Researcher: What surface does this nanobody cover on its target, the (S)-ureidoglycine aminohydrolase cupin domain-containing protein from Rhodospirillales?

Target: MIKRLVNAGGLPSADLEDWGKVAVPIGEPVAQLRGTSPTEKGKEPDFGIWECSPGKWQRQIKNAEFAHFVAGRCTFHAENGQVIDISAGDALYFPANSMGVWEIHETVRKTYILLP

Starting binder: EVQLVESGGRLVRTGGSLRLSCAASGFTFSDASFGWFRQAPGKEREVVAAILWGGSITWHADSVKGRFTISRDNAKNTVYLQMNSLKPEDTAVYYCAAVDTDLEGPNSFEYWGQGTQVTVSS

Modelled complex:
Amino acid sequence: MIKRLVNAGGLPSADLEDWGKVAVPIGEPVAQLRGTSPTEKGKEPDFGIWECSPGKWQRQIKNAEFAHFVAGRCTFHAENGQVIDISAGDALYFPANSMGVWEIHETVRKTYILLP
Amino acid sequence: EVQLVESGGRLVRTGGSLRLSCAASGFTFSDASFGWFRQAPGKEREVVAAILWGGSITWHADSVKGRFTISRDNAKNTVYLQMNSLKPEDTAVYYCAAVDTDLEGPNSFEYWGQGTQVTVSS
């Protein structure tokens, strides 16, 4: 079945599910996660809308991920030393086992898919 | 199967020190990130420290920063929590937890130990 992420950039934050606080924050403010995923578990890769409020936090990305940022600004500080500034309109490919620090400057929203 | 076994919890006096250990088995230790959590009676479990894959990236909660230090020894498959300048409010069951998949939100840590009791007397 073909699935849609309708109005990903325009959907109000209140319509996204509360996905909780980030697991390993760095200082204040503590970033909060929201999102929605229409994924049928076990039948298709995880994909959806992801939103993160300002804050710095540690991230470990096991599966490769393609993501298109539709709002906000952030910086990813990869463990290998790469520093990537991200603005709305940018799309990124994260290789499997990427690790680093998110620095969320303005609430970001992305559409994403995790690759098997 | 994955096992995490905490040890080292005991009664100590205010201002004392204690080192907790977490022996891990059942996965490739060097591929995992670890956290120490604590739960005091009547309170929710809270993360106090975390250490990522390579071991050079650590985090400590503000309530323990400067007093507690997380570390890992990949040769011994063991994670440590060095606790200095202990206070009565540090009294809790301390849990070791691990993740070898995505580390992101509050349910990221998949594997948990049984806990070890730390009691700090006045």
């Amino acid at each position: 079945m073909i699935k849609r992420l309708v109005n990903a950039g325009g959907l109000p934050s209140a319509d996204l599910e509360d996905w909780g606080k980030v697991a390993v924050p760095i200082g204040e403010p503590v970033a909060q996660l929201r999102g929605t995923s229409p994924t049928e578990k076990g039948k298709e890769p995880d994909f959806g809308i992801w939103e993160c409020s300002p804050g710095k936090w540690q991230r470990q990305i096991k599966n490769a991920e393609f993501a298109h940022f539709v709002a906000g600004r952030c910086t990813f500080h990869a463990e290998n030393g790469q520093v990537i500034d991200i603005s709305a309109g940018d799309a990124l490919y994260f290789p499997a086992n990427s690790m680093g620090v998110w620095e969320i400057h303005e609430t970001v929203r992305k559409t994403y898919i995790l690759l098997p | 199967e994955v096992q995490l076994v905490e040890s080292g919890g005991r009664l100590v006096r205010t201002g004392g020190s204690l080192r907790l250990s977490c022996a891990a088995s059942g996965f490739t230790f060097s591929d995992a990130s670890f956290g120490w959590f604590r739960q005091a009676p009547g309170k929710e479990r809270e993360v106090v420290a975390a250490i990522l894959w390579g071991g050079s990236i650590t985090w400590h909660a503000d309530s323990v920063k400067g007093r507690f230090t997380i570390s890992r020894d990949n040769a011994k498959n063991t994670v440590y929590l060095q606790m200095n300048s202990l206070k009565p409010e540090d009294t809790a069951v301390y849990y070791c937890a691990a993740v070898d998949t995505d580390l992101e939100g509050p349910n990221s840590f998949e594997y948990w130990g049984q806990g070890t009791q730390v009691t700090v007397s006045s």

Modeller: A patch of strands and loops mixing aromatic, aliphatic and basic side chains. All structures and outcomes here are computed, not measured. Numbering runs sequentially along each chain, without an antibody scheme.

Researcher: What is the expected outcome of L52M, in CDR2?

Modeller: Binding is likely impaired relative to the start. Leucine rests against target M99, but the methionine variant cannot be placed reliably, so the cause is unclear.

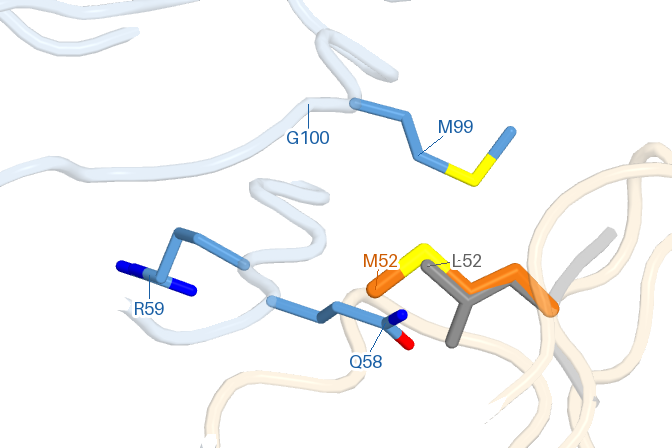
L52M laid onto the earlier pose, with the old side chain gray, the new one orange and target Q58, R59 and M99 blue. The close-ups each come from a single predicted structure, whose polar contacts are dashed; only those that persist from model to model count as bonds in the text.

Researcher: Should I prioritize W59R, also in CDR2?

Modeller: No, predicted binding falls. Tryptophan covers target V24, P25 and I26 and hydrogen-bonds to the P25 backbone. The variant has no dependable pose, but charged arginine plausibly suits that nonpolar patch poorly.

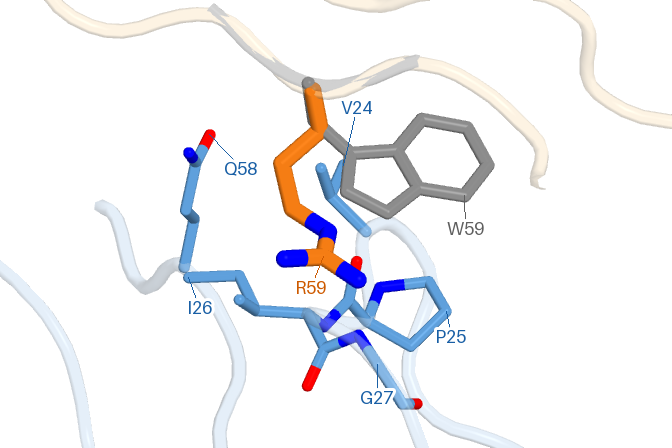
W59R laid onto the earlier pose, beside target V24, P25 and I26.

Researcher: Is the CDR3 variant D102N a stronger binder?

Modeller: No, it is predicted to be weaker. Aspartate forms a salt bridge with target R59 and a hydrogen bond to the K62 backbone. Losing the charge may matter here, though the variant's placement is uncertain.

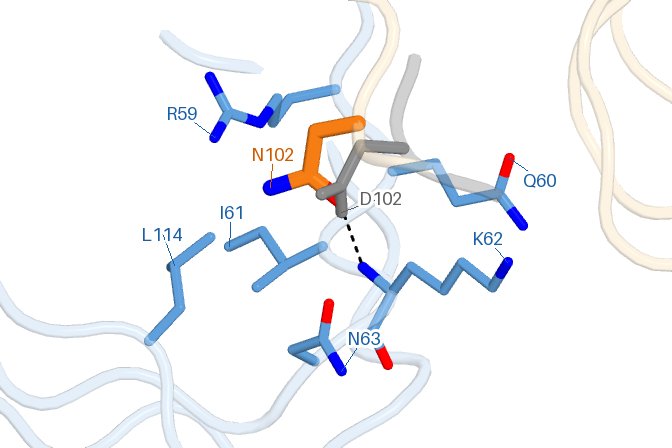
D102N near target R59, K62 and N63.

Researcher: Could P106V, in CDR3, cost the binder some grip?

Modeller: No, the modelled grip tightens, making this the running best. Proline lies against target G20, whereas valine packs against K21 and bonds to it backbone to backbone, probably using the amide hydrogen proline lacks. The binder shifts, losing three hydrogen bonds elsewhere while adding contacts with target W19, V24 and K62.

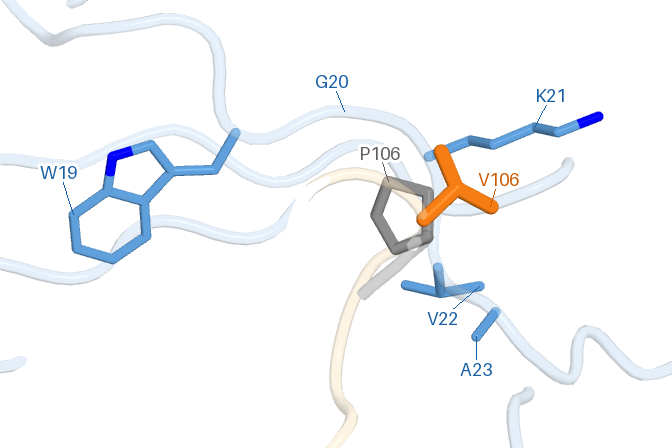
P106V beside target G20 and K21.

Researcher: Does neighbouring G105D enhance affinity over the running best?

Modeller: No, expected affinity is diminished. Glycine only grazes the target. Aspartate presses against target W19 and L33, and binder N107 loses its W19 contact. A charge probably fits poorly among those nonpolar side chains.

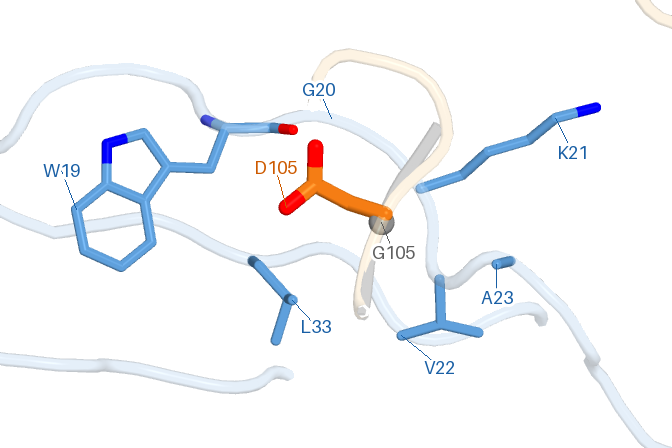
G105D beside target W19 and L33.

Researcher: How do D102P and V106W fare together in CDR3?

Modeller: Binding is likely impaired. Proline gives up the salt bridge to target R59 and the bond to the K62 backbone. Tryptophan keeps the target K21 contacts and adds A23, but binder E104 loses its own A23 bond. Neither swap can be blamed alone.

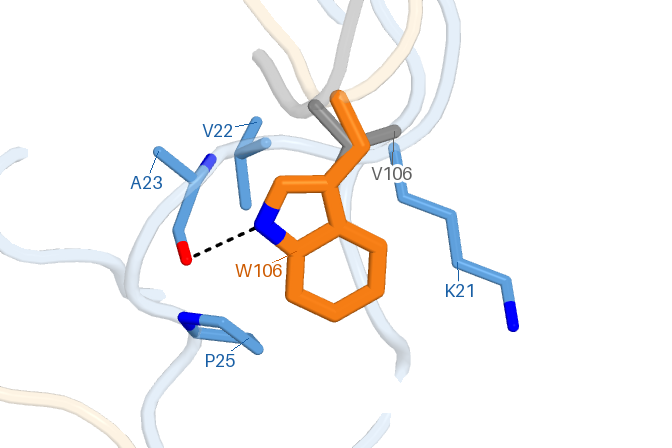
V106W beside target K21 and A23.

Researcher: Should I prioritize G105Y?

Modeller: There is no particular reason to, as predicted binding is about unchanged. Tyrosine settles against target W19 and L33, which glycine merely brushes. There seems to be room, suggesting that aspartate's problem is charge rather than bulk. The running best keeps glycine.

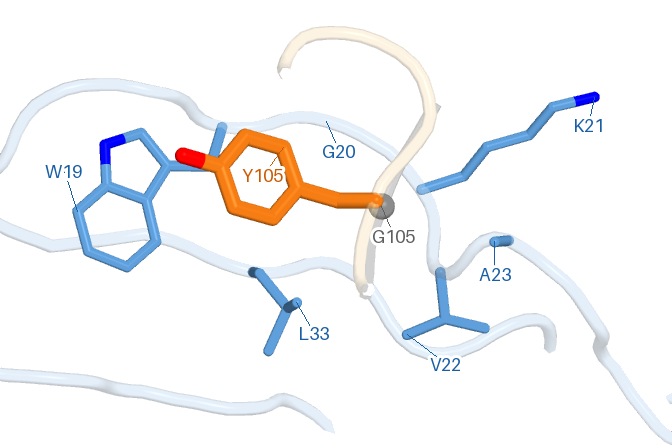
G105Y beside target W19 and L33.

Researcher: Does restoring proline with V106P, alongside N107D, make a stronger binder?

Modeller: No, a weaker one is predicted. Proline returns to target G20 and forfeits the K21 backbone bond, aspartate loses asparagine's contact with target W19, and the pose shifts. This fits the earlier valine result, though both swaps may contribute.

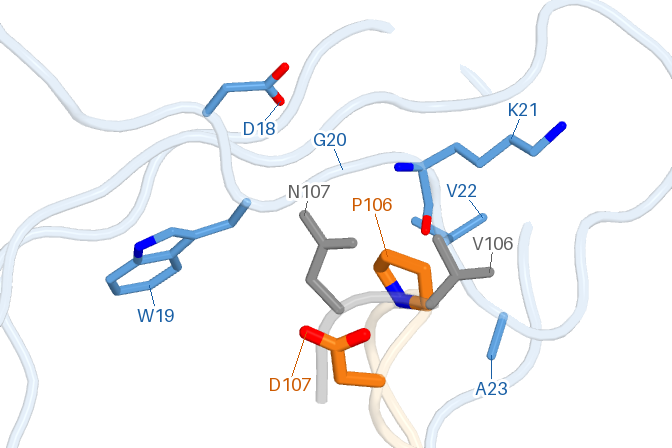
V106P and N107D near target W19, G20 and K21.

Researcher: Could G105S with S108D, both in CDR3, loosen the grip?

Modeller: No, the computed grip tightens, and both are carried forward. Unlike glycine, S105 hydrogen-bonds to the target backbone at W19 and K21. Binder G54 also gains a bond to target Q60. Position 108 has no lasting contact either way, so serine offers the visible explanation, but its effect is not isolated.

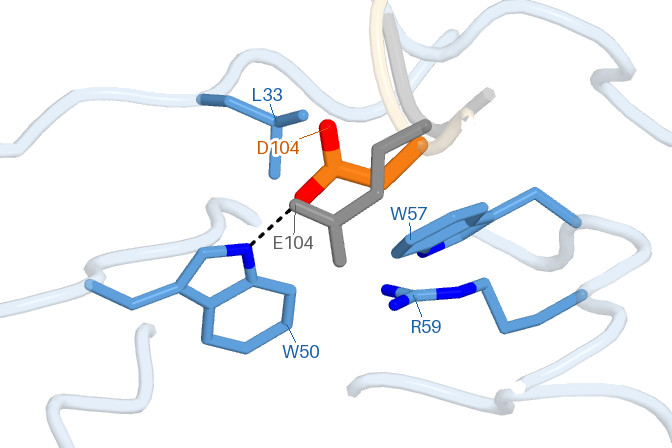
E104D beside target W50, W57 and R59.

Researcher: And E104D in CDR3, made on the design carrying only P106V, before that pair is added: does it enhance affinity?

Modeller: No, predicted affinity is comparable, and glutamate stays. The shorter acid keeps the backbone bond with target A23, the hydrogen bond to W50 and the salt bridge with R59, which probably explains the tolerance.

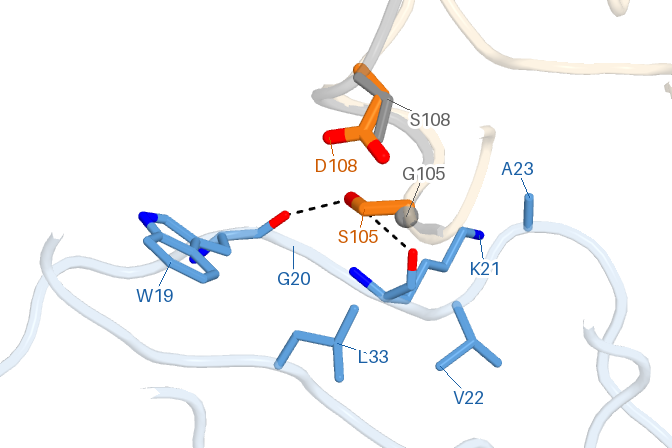
G105S and S108D, with target W19 and K21.

Researcher: What is expected of D102N on the running best, which now carries P106V, G105S and S108D?

Modeller: Binding is likely improved, so the swap is kept. Asparagine loses the salt bridge with target R59 but retains the K62 backbone bond, packs against I61 and hydrogen-bonds to N63. The same swap fares worse in the starting design, so its value apparently depends on the surrounding loop.

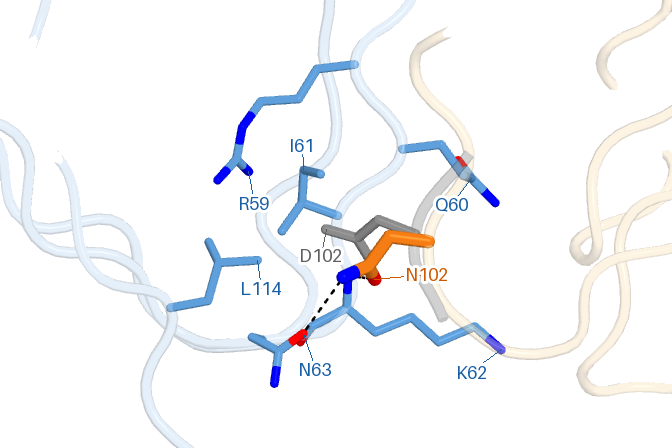
D102N beside target I61, K62 and N63.

Researcher: Should I prioritize F109Y, late in CDR3?

Modeller: Yes, predicted binding rises, and it joins the running best. Neither ring makes steady contact with the target. Binder W59 regains its bond to the target P25 backbone, but the contacts offer no direct explanation.

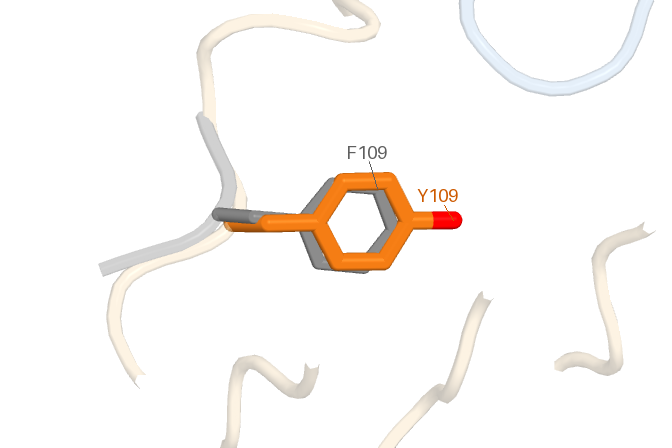
F109Y, with no target residue close enough to draw.

Researcher: Is the CDR3 variant with T101E and E104D stronger?

Modeller: No, it is modelled as weaker. Threonine only skims target K62, while E101 forms a salt bridge with K41. D104 pairs with target R59 but loses glutamate's W50 bond and I61 contact. Binder N102 and L103 also lose hydrogen bonds, so the new charge pairs may come at the expense of the loop's fit.

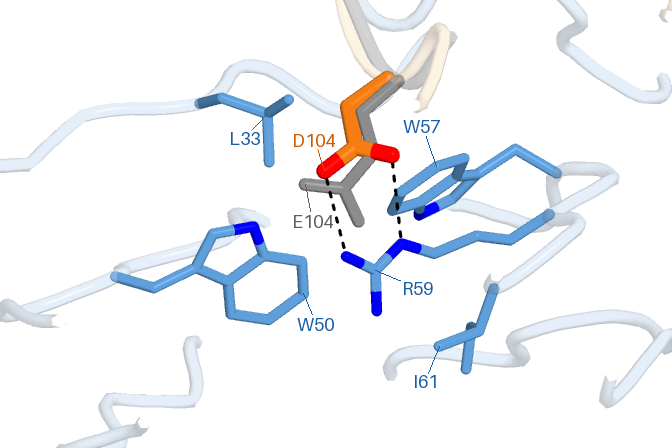
E104D near target W50, R59 and I61.

Researcher: Could T101E alone cost some grip?

Modeller: No, the expected grip stays about as before, and threonine remains. Glutamate merely brushes target Q60 and K62, without the K41 bridge. That points to E104D, or the combination, as the preceding variant's problem.

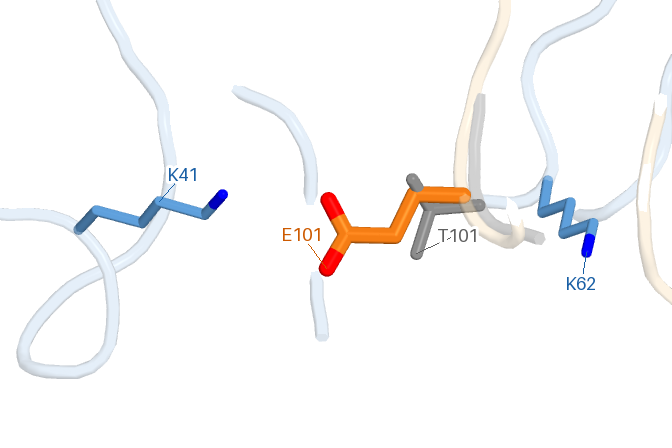
T101E near target K41 and K62.

Researcher: Does E104L show enhanced affinity?

Modeller: No, predicted affinity is diminished. Leucine keeps the backbone bond with target A23 and the packing against W57 and I61, but cannot hydrogen-bond to W50. That bond seems important: both weaker variants at this position lack it, while the comparable one retains it.

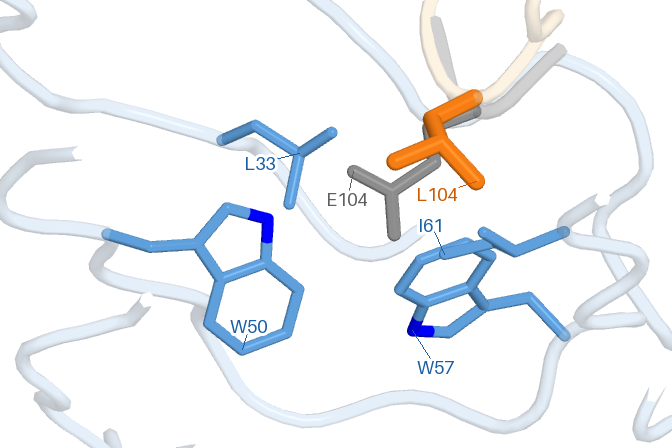
E104L beside target W50, W57 and I61.

Researcher: What is the expected outcome of D31V, in CDR1?

Modeller: Binding is likely comparable, and aspartate stays. Both residues bond to target K62 through their own backbone, so the side chain probably matters little.

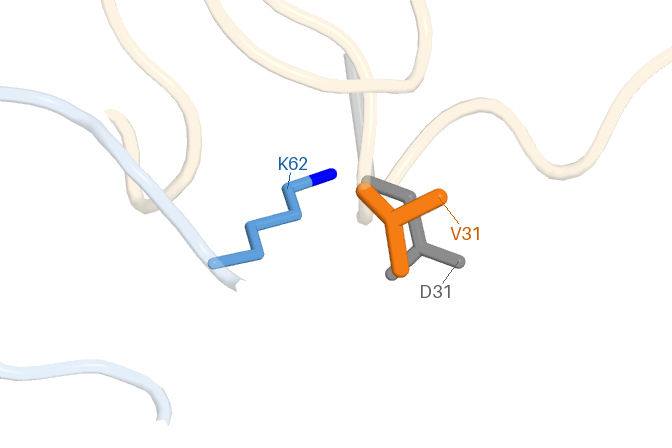
D31V beside target K62.

Researcher: Should I prioritize L103S, in CDR3?

Modeller: No, predicted binding falls sharply. Leucine packs against target A23 and shares a backbone bond with Q60. Serine hardly reaches A23 and loses that bond, while binder S33, L52 and W53 each lose a contact despite gains elsewhere. Leucine's nonpolar bulk may seat the loop.

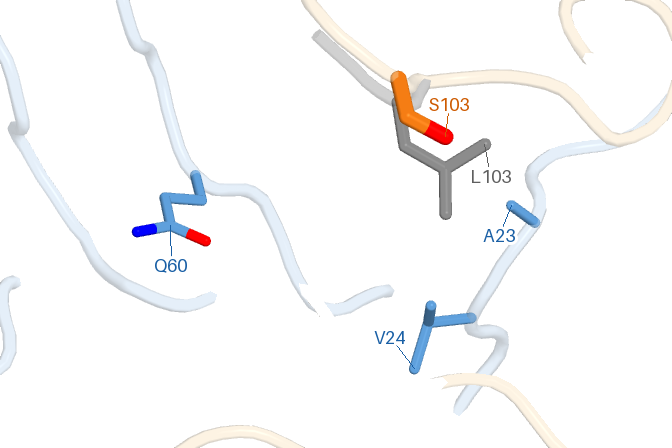
L103S near target A23, V24 and Q60.

Researcher: Which design is best overall?

Modeller: The one carrying D102N, G105S, P106V, S108D and F109Y. It is predicted to bind far better than the start, with a confidently modelled interface.

Final binder: EVQLVESGGRLVRTGGSLRLSCAASGFTFSDASFGWFRQAPGKEREVVAAILWGGSITWHADSVKGRFTISRDNAKNTVYLQMNSLKPEDTAVYYCAAVDTNLESVNDYEYWGQGTQVTVSS

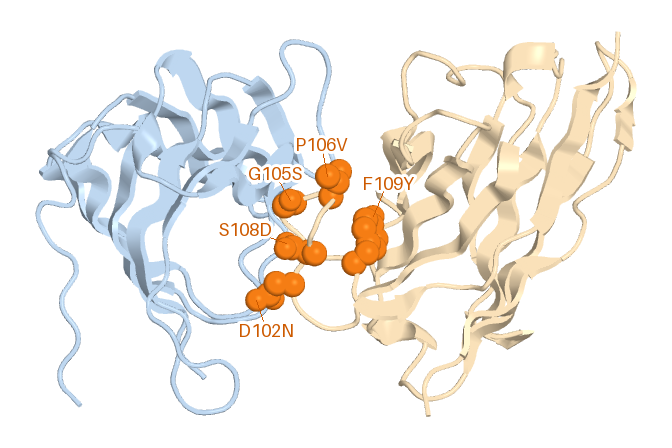
The final complex, with the target pale blue, the binder pale orange and side chains changed from the start as orange spheres.

Researcher: What does this target want from a binder?

Modeller: The predictions favor a CDR3 that hydrogen-bonds to the target backbone at W19, K21, A23, Q60 and K62. In the binder, that means leucine at 103, an acid reaching target W50 at 104, and valine at 106. Serine at 105 is favored together with D108, asparagine at 102 only in the remodelled loop, and tyrosine at 109 for unclear reasons. In CDR2, they favor keeping L52 and W59 against the nonpolar patch around target V24.

They disfavor serine at binder position 103, leucine at 104, aspartate at 105, proline at 106, and trading established hydrogen bonds for new salt bridges.